# Shaping a nanobody against a PqqD family protein

The target was a PqqD family protein from Micromonospora, possibly a single domain of it: MTRRVDVTSAVPSVRLDARLRRVGGELIVAGPDHEKAHGREPLTLSYTAEVIFRGIDGSRSLDRISDLVAADFEIPAEEIVDDVVELIDELVHAGVVEYLS

The starting binder was a 125-residue nanobody: QVQLVETGGGLVQTGGSLRLSCKASGRTSSINQIGWFRQAPGKERDFVAKIRWIDGSTTYADSVKGRFTISRDNASNMVYLLMNNLKPEDTAVYYCAALVYEEDDNGRPDWNFYWGQGTQVTVSS

The predicted pose of the binder on its target:
């Protein structure tokens, strides 16, 4: 029996070994010991990106994170879900977030 | 809302072993990950090892793989770091740290890192 997991049903979790710092009011994030970050570039999170990032709790799917963020901005979830998926994929690539399997 | 207390540090000779303990108290049901960092004098705090609460998976820094083992006791909220074959370069203050998922005062999702006060490990040559 094979379960097909939709991208929006995936569950992200922040990595304990991620490196986070706040500079000038902006949150800057990077993965651990950074040979995987080929450009060696930390990510600076916008206000919207930080709201999305804070919604990660290791139990919410991308769909559920999108619902929470959409409610916070008072917009329909379908208007934000692509941004949520894109940001979280970028954070996974950077080594800041990991998907649970 | 989470307090972490480390014990088990001390002085040991090269090749020796120590076991560090971290006791978590407070709202421990929301711990997502717990682990160990270390900081040698004049250096940045470095990751050592972590354990993820949901599935028990472990991750180690390359410098300690094969020598250090992280484990936990679910019933007691204790996390252990068994350090074997210690080297002088392992000398540092060892900190327990936890990633805890919480809510802010408005019920919005949030998360925080909590840190213990550290325990000194000194490895003499």
């Amino acid at each position: 029996m094979t379960r097909r997991v939709d991208v929006t049903s995936a569950v992200p979790s922040v990595r304990l070994d991620a490196r986070l710092r706040r500079v000038g009011g902006e949150l800057i994030v990077a993965g651990p010991d950074h040979e995987k970050a080929h450009g060696r570039e930390p990510l600076t999170l916008s206000y919207t990106a930080e709201v999305i990032f804070r919604g990660i709790d290791g139990s919410r799917s991308l769909d559920r994170i999108s619902d929470l963020v959409a409610a916070d901005f008072e917009i329909p979830a379908e208007e934000i879900v692509d941004d949520v998926v894109e940001l979280i994929d970028e954070l996974v690539h950077a080594g800041v977030v990991e998907y649970l399997s | 809302q989470v307090q972490l207390v480390e014990t088990g540090g001390g002085l040991v000779q090269t090749g020796g072993s120590l076991r560090l303990s971290c006791k978590a108290s407070g709202r421990t049901s929301s711990i997502n990950q717990i682990g160990w960092f270390r900081q040698a004098p004049g250096k940045e705090r470095d990751f050592v090892a972590k354990i993820r609460w949901i599935d028990g998976s472990t991750t180690y820094a390359d410098s300690v793989k094969g020598r250090f083992t992280i484990s936990r006791d679910n019933a007691s909220n204790m996390v252990y770091l068994l350090m074997n074959n210690l080297k002088p370069e392992d000398t540092a203050v060892y900190y327990c740290a936890a990633l805890v998922y919480e809510e802010d005062d408005n019920g919005r999702p949030d998360w925080n890192f909590y840190w213990g006060q550290g325990t000194q490990v000194t490895v003499s040559s």

The site spanned target residues S13 to L20, a helix and loop running from F53 to R60, and outlying residues including D72, E98 and L100. Numbering is sequential along each chain, not an antibody scheme. Nothing was measured: all structures and effects on binding were predicted by a model. Each trial altered the incumbent, the best design up to that point.

## CDR3 and its target neighbours

Trial 1 made P109V/F113Y. Binder P109 had rested on target G55 and R60, and F113 on target L16 and L20. The pair was predicted to be strongly favorable for binding and became the incumbent. V109 hydrogen-bonded through its backbone to target R54 and packed on D57, while Y113 kept the leucine contacts and bonded to the target backbone at R15 and A18. Replacing proline frees a backbone NH and tyrosine adds a hydroxyl, so either could have helped.

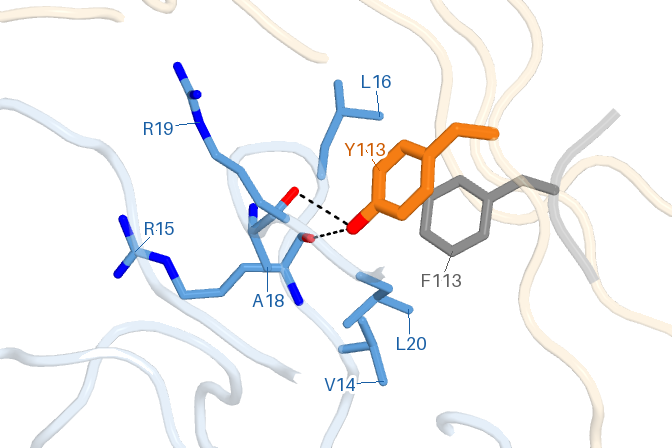
F113Y near target R15, L16, A18 and L20, with the old side chain gray, the new one orange and target residues blue. Only one of the repeated predictions is pictured each time, with dashes for its possible hydrogen bonds; the text counts only contacts that most of the models share.

Trial 2 made L99I/Y113D. Binder L99 had packed on target V14 and L16, near the leucine patch covered by Y113. The variant's predicted affinity sank far below the incumbent's. No reliable binding geometry emerged. Aspartate is a poor partner for leucines, though isoleucine's different branching may also have mattered.

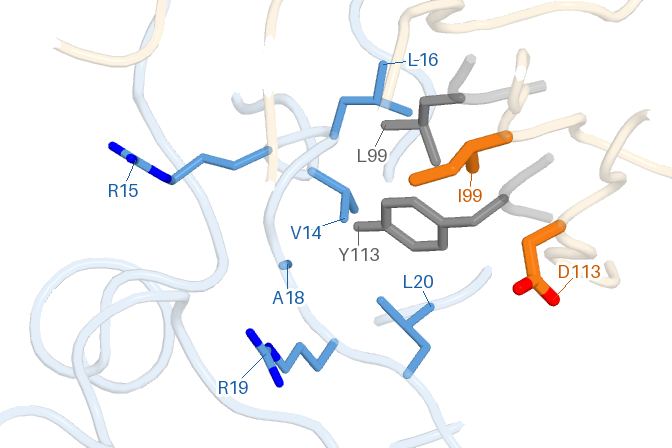
L99I/Y113D beside target V14, L16 and L20.

Trial 3 made G107Y/D110E. The backbone of binder G107 had bonded to target R60, and D110 had formed a salt bridge with target R54. With these changes, binding would probably have been unaffected, so the incumbent stayed. Y107 kept the backbone bond, packed on target G55, L68 and D72, and bonded to D72; E110 bridged target R22 as well as R54. The added contacts brought no evident benefit.

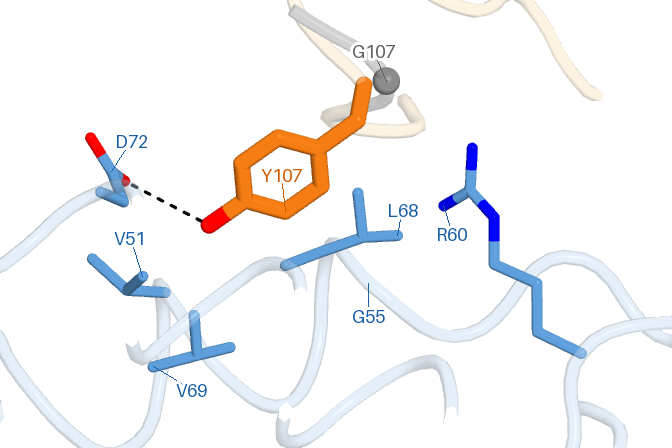
G107Y among target G55, R60, L68 and D72.

## CDR2 and the middle of CDR3

Trial 4 made R52F/N106Y. Binder R52 had bonded to target S13, paired with E98 and packed on L100, whereas N106 only grazed target L68. The prediction was an improvement over the incumbent, and both changes were kept. F52 lay against target E98 and L100, Y106 remained peripheral, and V109 gained contact with target I56. A ring may suit the surface around L100 better than a flexible charge, although the changes were not separated.

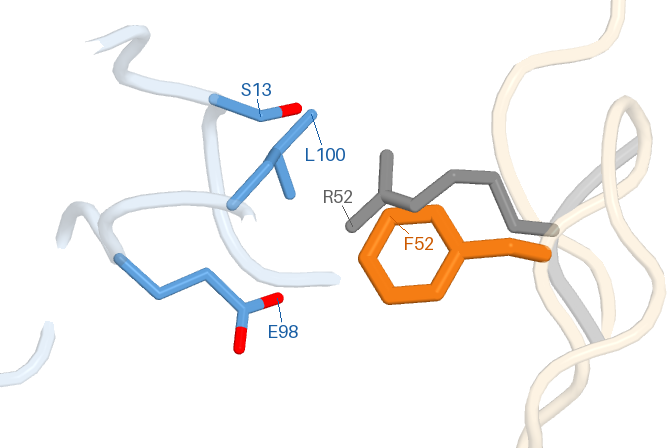
R52F beside target S13, E98 and L100.

Trial 5 made R108Q/V109W. Binder R108 had packed on target R54 and paired with D72; V109 had bonded to R54 and packed on I56 and D57. The modelled interface bound worse. Both new residues merely brushed target R54, and the binder's E103 and G107 lost their links to R60. Lost charge pairing or tryptophan's bulk could have unseated the loop.

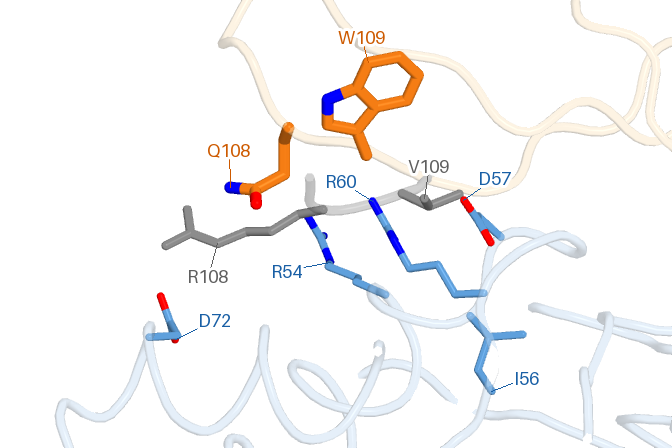
R108Q/V109W near target R54, I56, D57 and D72.

Trial 6 made G107S/V109I, at the binder residues whose backbones held target R60 and R54. This was predicted to be neutral for binding and was not adopted. The backbone bonds survived, S107 touched target L68, and I109 added packing on R54. Isoleucine, β-branched like valine, apparently supported the same loop shape.

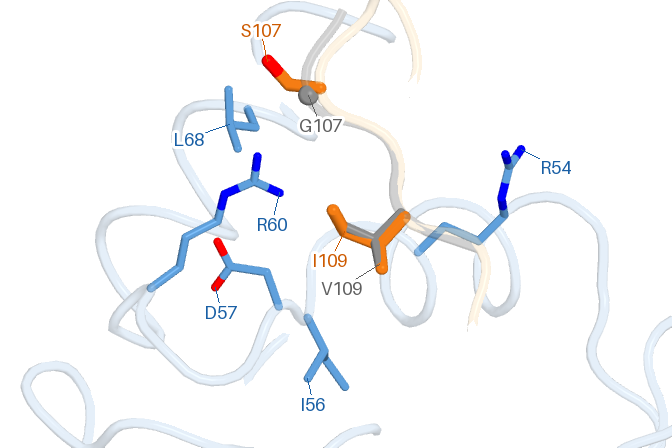
G107S/V109I near target R54, I56, R60 and L68.

Trial 7 made R108L/V109P, replacing the binder's partner for target D72 and its backbone link to R54. Expected affinity fell far below the incumbent's. The model could not place the binder with confidence. Leucine cannot form a salt bridge and proline cannot donate a backbone hydrogen bond, so either could have loosened this segment.

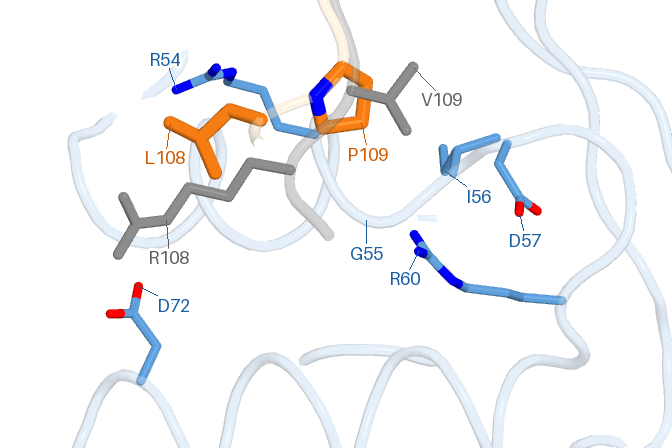
R108L/V109P, overlaid on the earlier design's pose, near target R54, D57 and D72.

## Around the target's V14, L16 and L20

Trial 8 made F52W/W111T. Binder F52 had packed on target E98 and L100. W111 had lain against target V14, F53, I56 and D57, bonding to the I56 backbone. The model indicated that binding would be improved, and this variant became the incumbent. W52 covered target S13 and L100, and T111 touched V14 and L20. Binder Q33 and Y101 gained hydrogen bonds to target S13, and Y101 also to the V14 backbone. The smaller threonine may have let the binder settle against this strand, or the larger ring at 52 may have drawn it in.

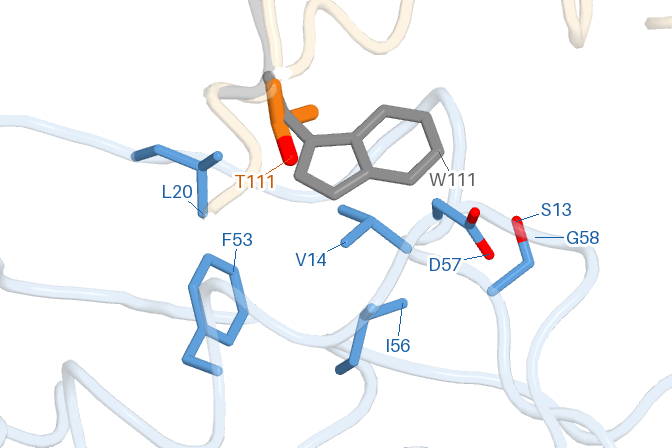
W111T among target V14, L20, F53 and I56.

Trial 9 made N32I/L99Y. Binder N32 had only skimmed target S13 and G58, while L99 sat on target V14 and L16. The prediction was a steep decline from the incumbent. No dependable pose was found. Tyrosine may have been too large for the leucine's place, but N32I could have contributed.

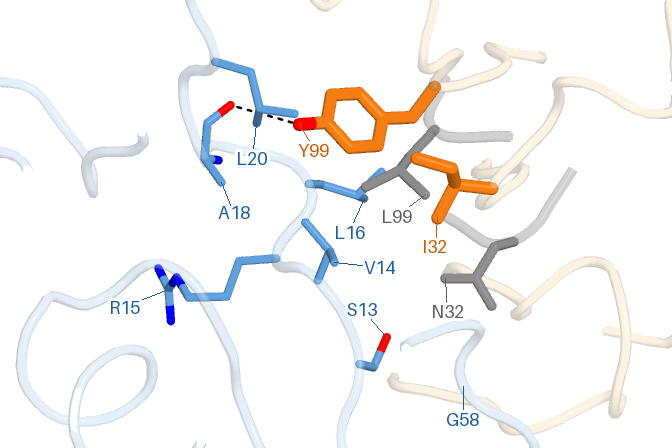
N32I/L99Y near target S13, V14, L16 and G58.

Trial 10 made A98L/E103F. Binder A98 had scarcely reached target L16; E103 had paired with target R60 while lying near the like-charged D57. The computed interface bound far worse. L98 gained no real contact, F103 packed on target D57 without the salt bridge, and binder Y101 lost its packing on target I56 and G58. The lost charge, or crowding by leucine at the base of CDR3, may have disturbed the loop.

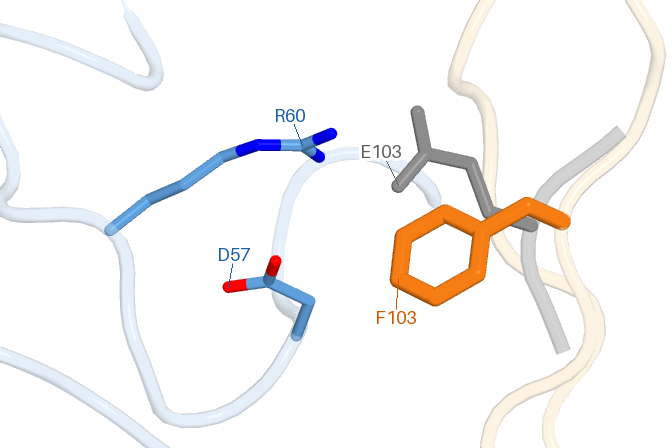
E103F beside target D57 and R60.

Trial 11 made W52M/Y113P. Binder W52 had covered target S13 and L100, and Y113 had packed on L16 and L20 while bonding to the nearby target backbone. The pair was predicted to be unfavorable for binding. M52 retained only target L100, P113 hardly reached L20, and binder Q33 lost its bond to the L16 backbone. Removing both aromatic rings probably left these surfaces poorly covered.

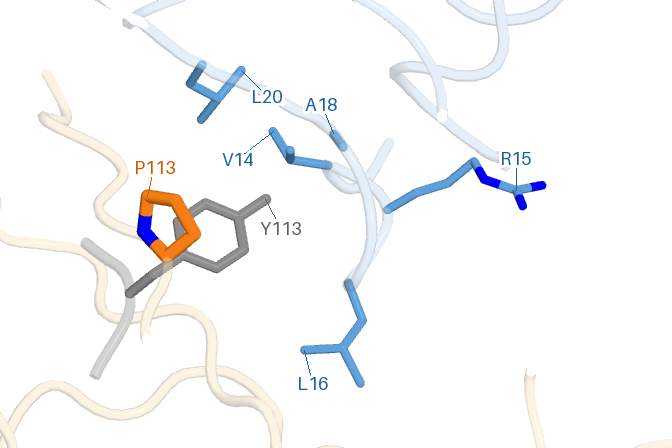
Y113P near target R15, L16, A18 and L20.

## CDR1 and CDR3 across the site

Trial 12 made Q33Y/V109W. Binder Q33 had bonded to target S13 and the backbone of V14 and L16, and V109 had held target R54, I56 and D57. Predicted affinity dropped far below the incumbent's. The binder had no convincing placement. Tyrosine could hardly reproduce the glutamine amide's bonding, and tryptophan at 109 had already appeared in a weaker design.

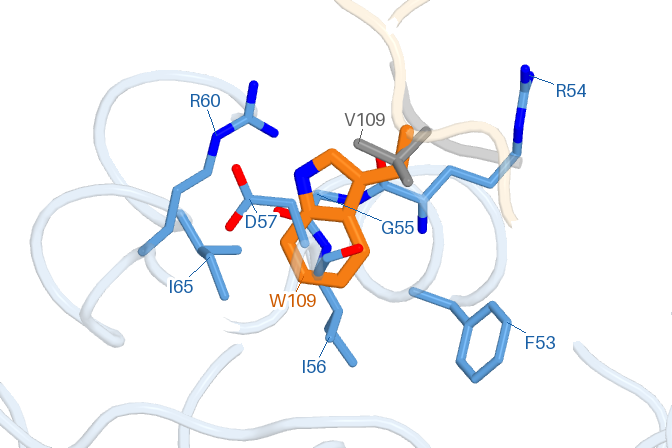
V109W, superposed on the earlier design's pose, near target R54, I56 and D57.

Trial 13 made L99M/T111G. Both binder residues had packed on target V14, with L99 also on L16 and T111 on L20. Binding would probably have been severely compromised. The predicted pose was too uncertain to read. Flexible methionine and a glycine with no side chain may have fitted this nonpolar patch too loosely.

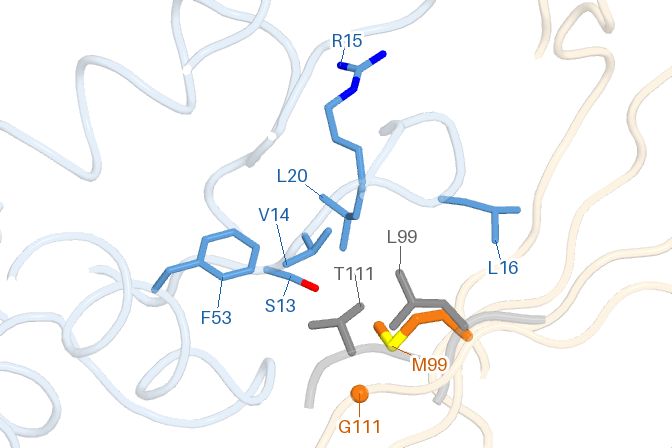
L99M/T111G, overlaid on the earlier design's pose, near target V14, L16 and L20.

Trial 14 made R108L/V109P on the newer incumbent, where binder R108 still paired with target D72 and V109 still bonded to R54. The prediction was a large decline. The binder shifted, both new residues made only glancing contact, and E103 lost its salt bridge to target R60. As in trial 7, the missing charge or backbone NH was a plausible cause.

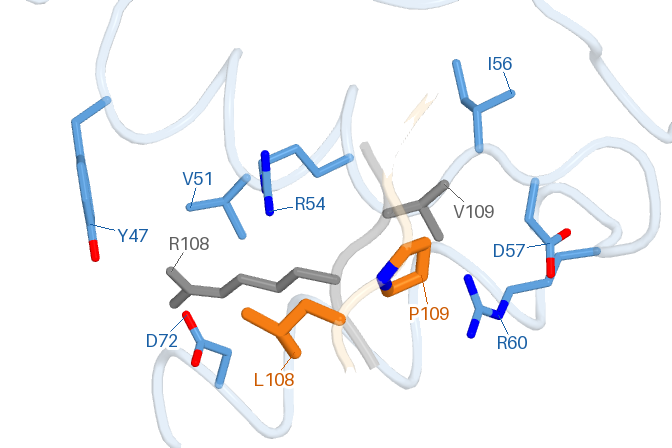
R108L/V109P near target R54, D57, R60 and D72.

Trial 15 made V109I/Y113F. Binder V109 had held target R54, I56 and D57, and Y113 had combined leucine packing with bonds to the target backbone. The modelled interface bound about the same, and the incumbent remained. I109 kept valine's contacts, while F113 kept target L16 and L20 without the hydrogen bonds. The links from binder E103 and G107 to target R60 also disappeared. These links and the hydroxyl thus seemed dispensable here, suggesting that the ring mattered most at 113.

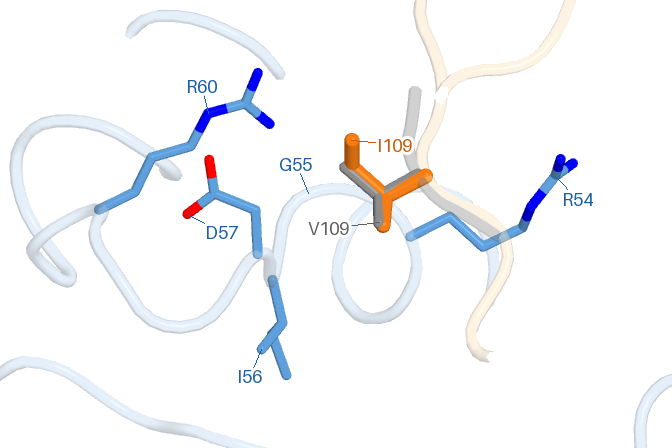
V109I beside target R54, I56 and D57.

Trial 16 made G35T/G107R. Binder G35 had been in marginal contact with target L16, and the G107 backbone had bonded to target R60. The pair was predicted to be strongly unfavorable for binding. No trustworthy complex resulted. Since 107 had accepted tyrosine and serine, size alone was an unlikely cause there; arginine may have repelled target R60, or threonine may have crowded position 35.

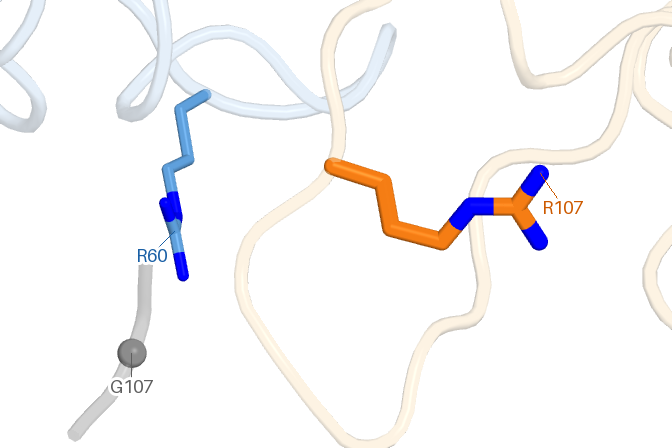
G107R, superposed on the earlier design's pose, beside target R60.

Trial 17 made L99A/Y113P, at the binder residues that together covered target V14, L16 and L20. Expected affinity sank far below the incumbent's. The model settled on no clear binding mode. Both changes removed nonpolar surface, probably leaving the patch exposed.

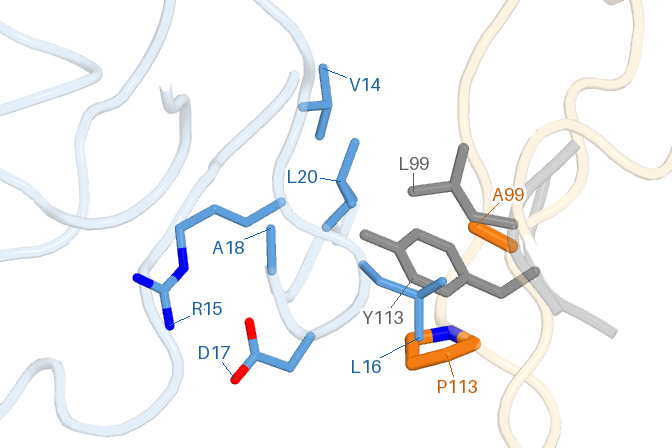
L99A/Y113P near target V14, L16 and L20.

Trial 18 made L99I/R108E. Binder L99 had packed on target V14 and L16, and R108 had paired with target D72. Binding would probably have been badly impaired. The binder moved, and neither new residue kept a stable contact with the target. Glutamate could have been repelled by target D72, while isoleucine may have fitted less well than leucine.

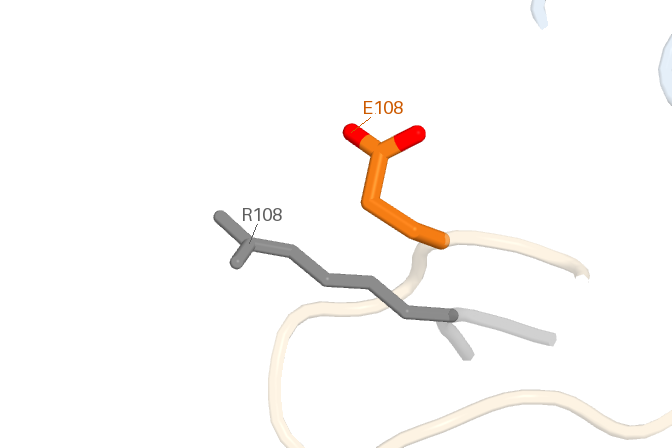
R108E, with the old binder overlaid on the new pose and no target residue close enough to draw.

## The whole interface

The best design came from trial 8. It carried R52W, N106Y, P109V, W111T and F113Y, had a confidently modelled interface, and was predicted to bind far better than the start.

Its sequence was: QVQLVETGGGLVQTGGSLRLSCKASGRTSSINQIGWFRQAPGKERDFVAKIWWIDGSTTYADSVKGRFTISRDNASNMVYLLMNNLKPEDTAVYYCAALVYEEDDYGRVDTNYYWGQGTQVTVSS

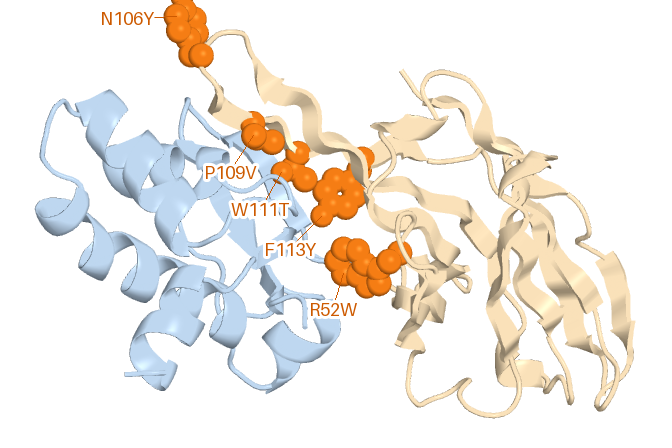
The final complex, with the target pale blue, the binder pale orange and side chains that differ from the start as orange spheres.

Because changes always came in pairs, preferences at single positions remained inferences. Over target V14, L16 and L20, the predictions favored leucine at binder 99, an aromatic ring at 113, and threonine at 111 alongside tryptophan at 52, which covered target S13 and L100. Every variant that replaced L99 was predicted to bind far worse. Binder Q33 and Y101 supplied hydrogen bonds along the target strand at S13 and V14.

Around target R54, the predictions favored valine or isoleucine at binder 109 with its backbone free to bond, an acidic residue at 110, and arginine at 108 to meet target D72. Position 107 tolerated serine or tyrosine without gain. The predictions argued against proline or tryptophan at 109, proline or aspartate at 113, loss of the positive charge at 108, and added bulk at the lightly contacting binder positions 35 and 98.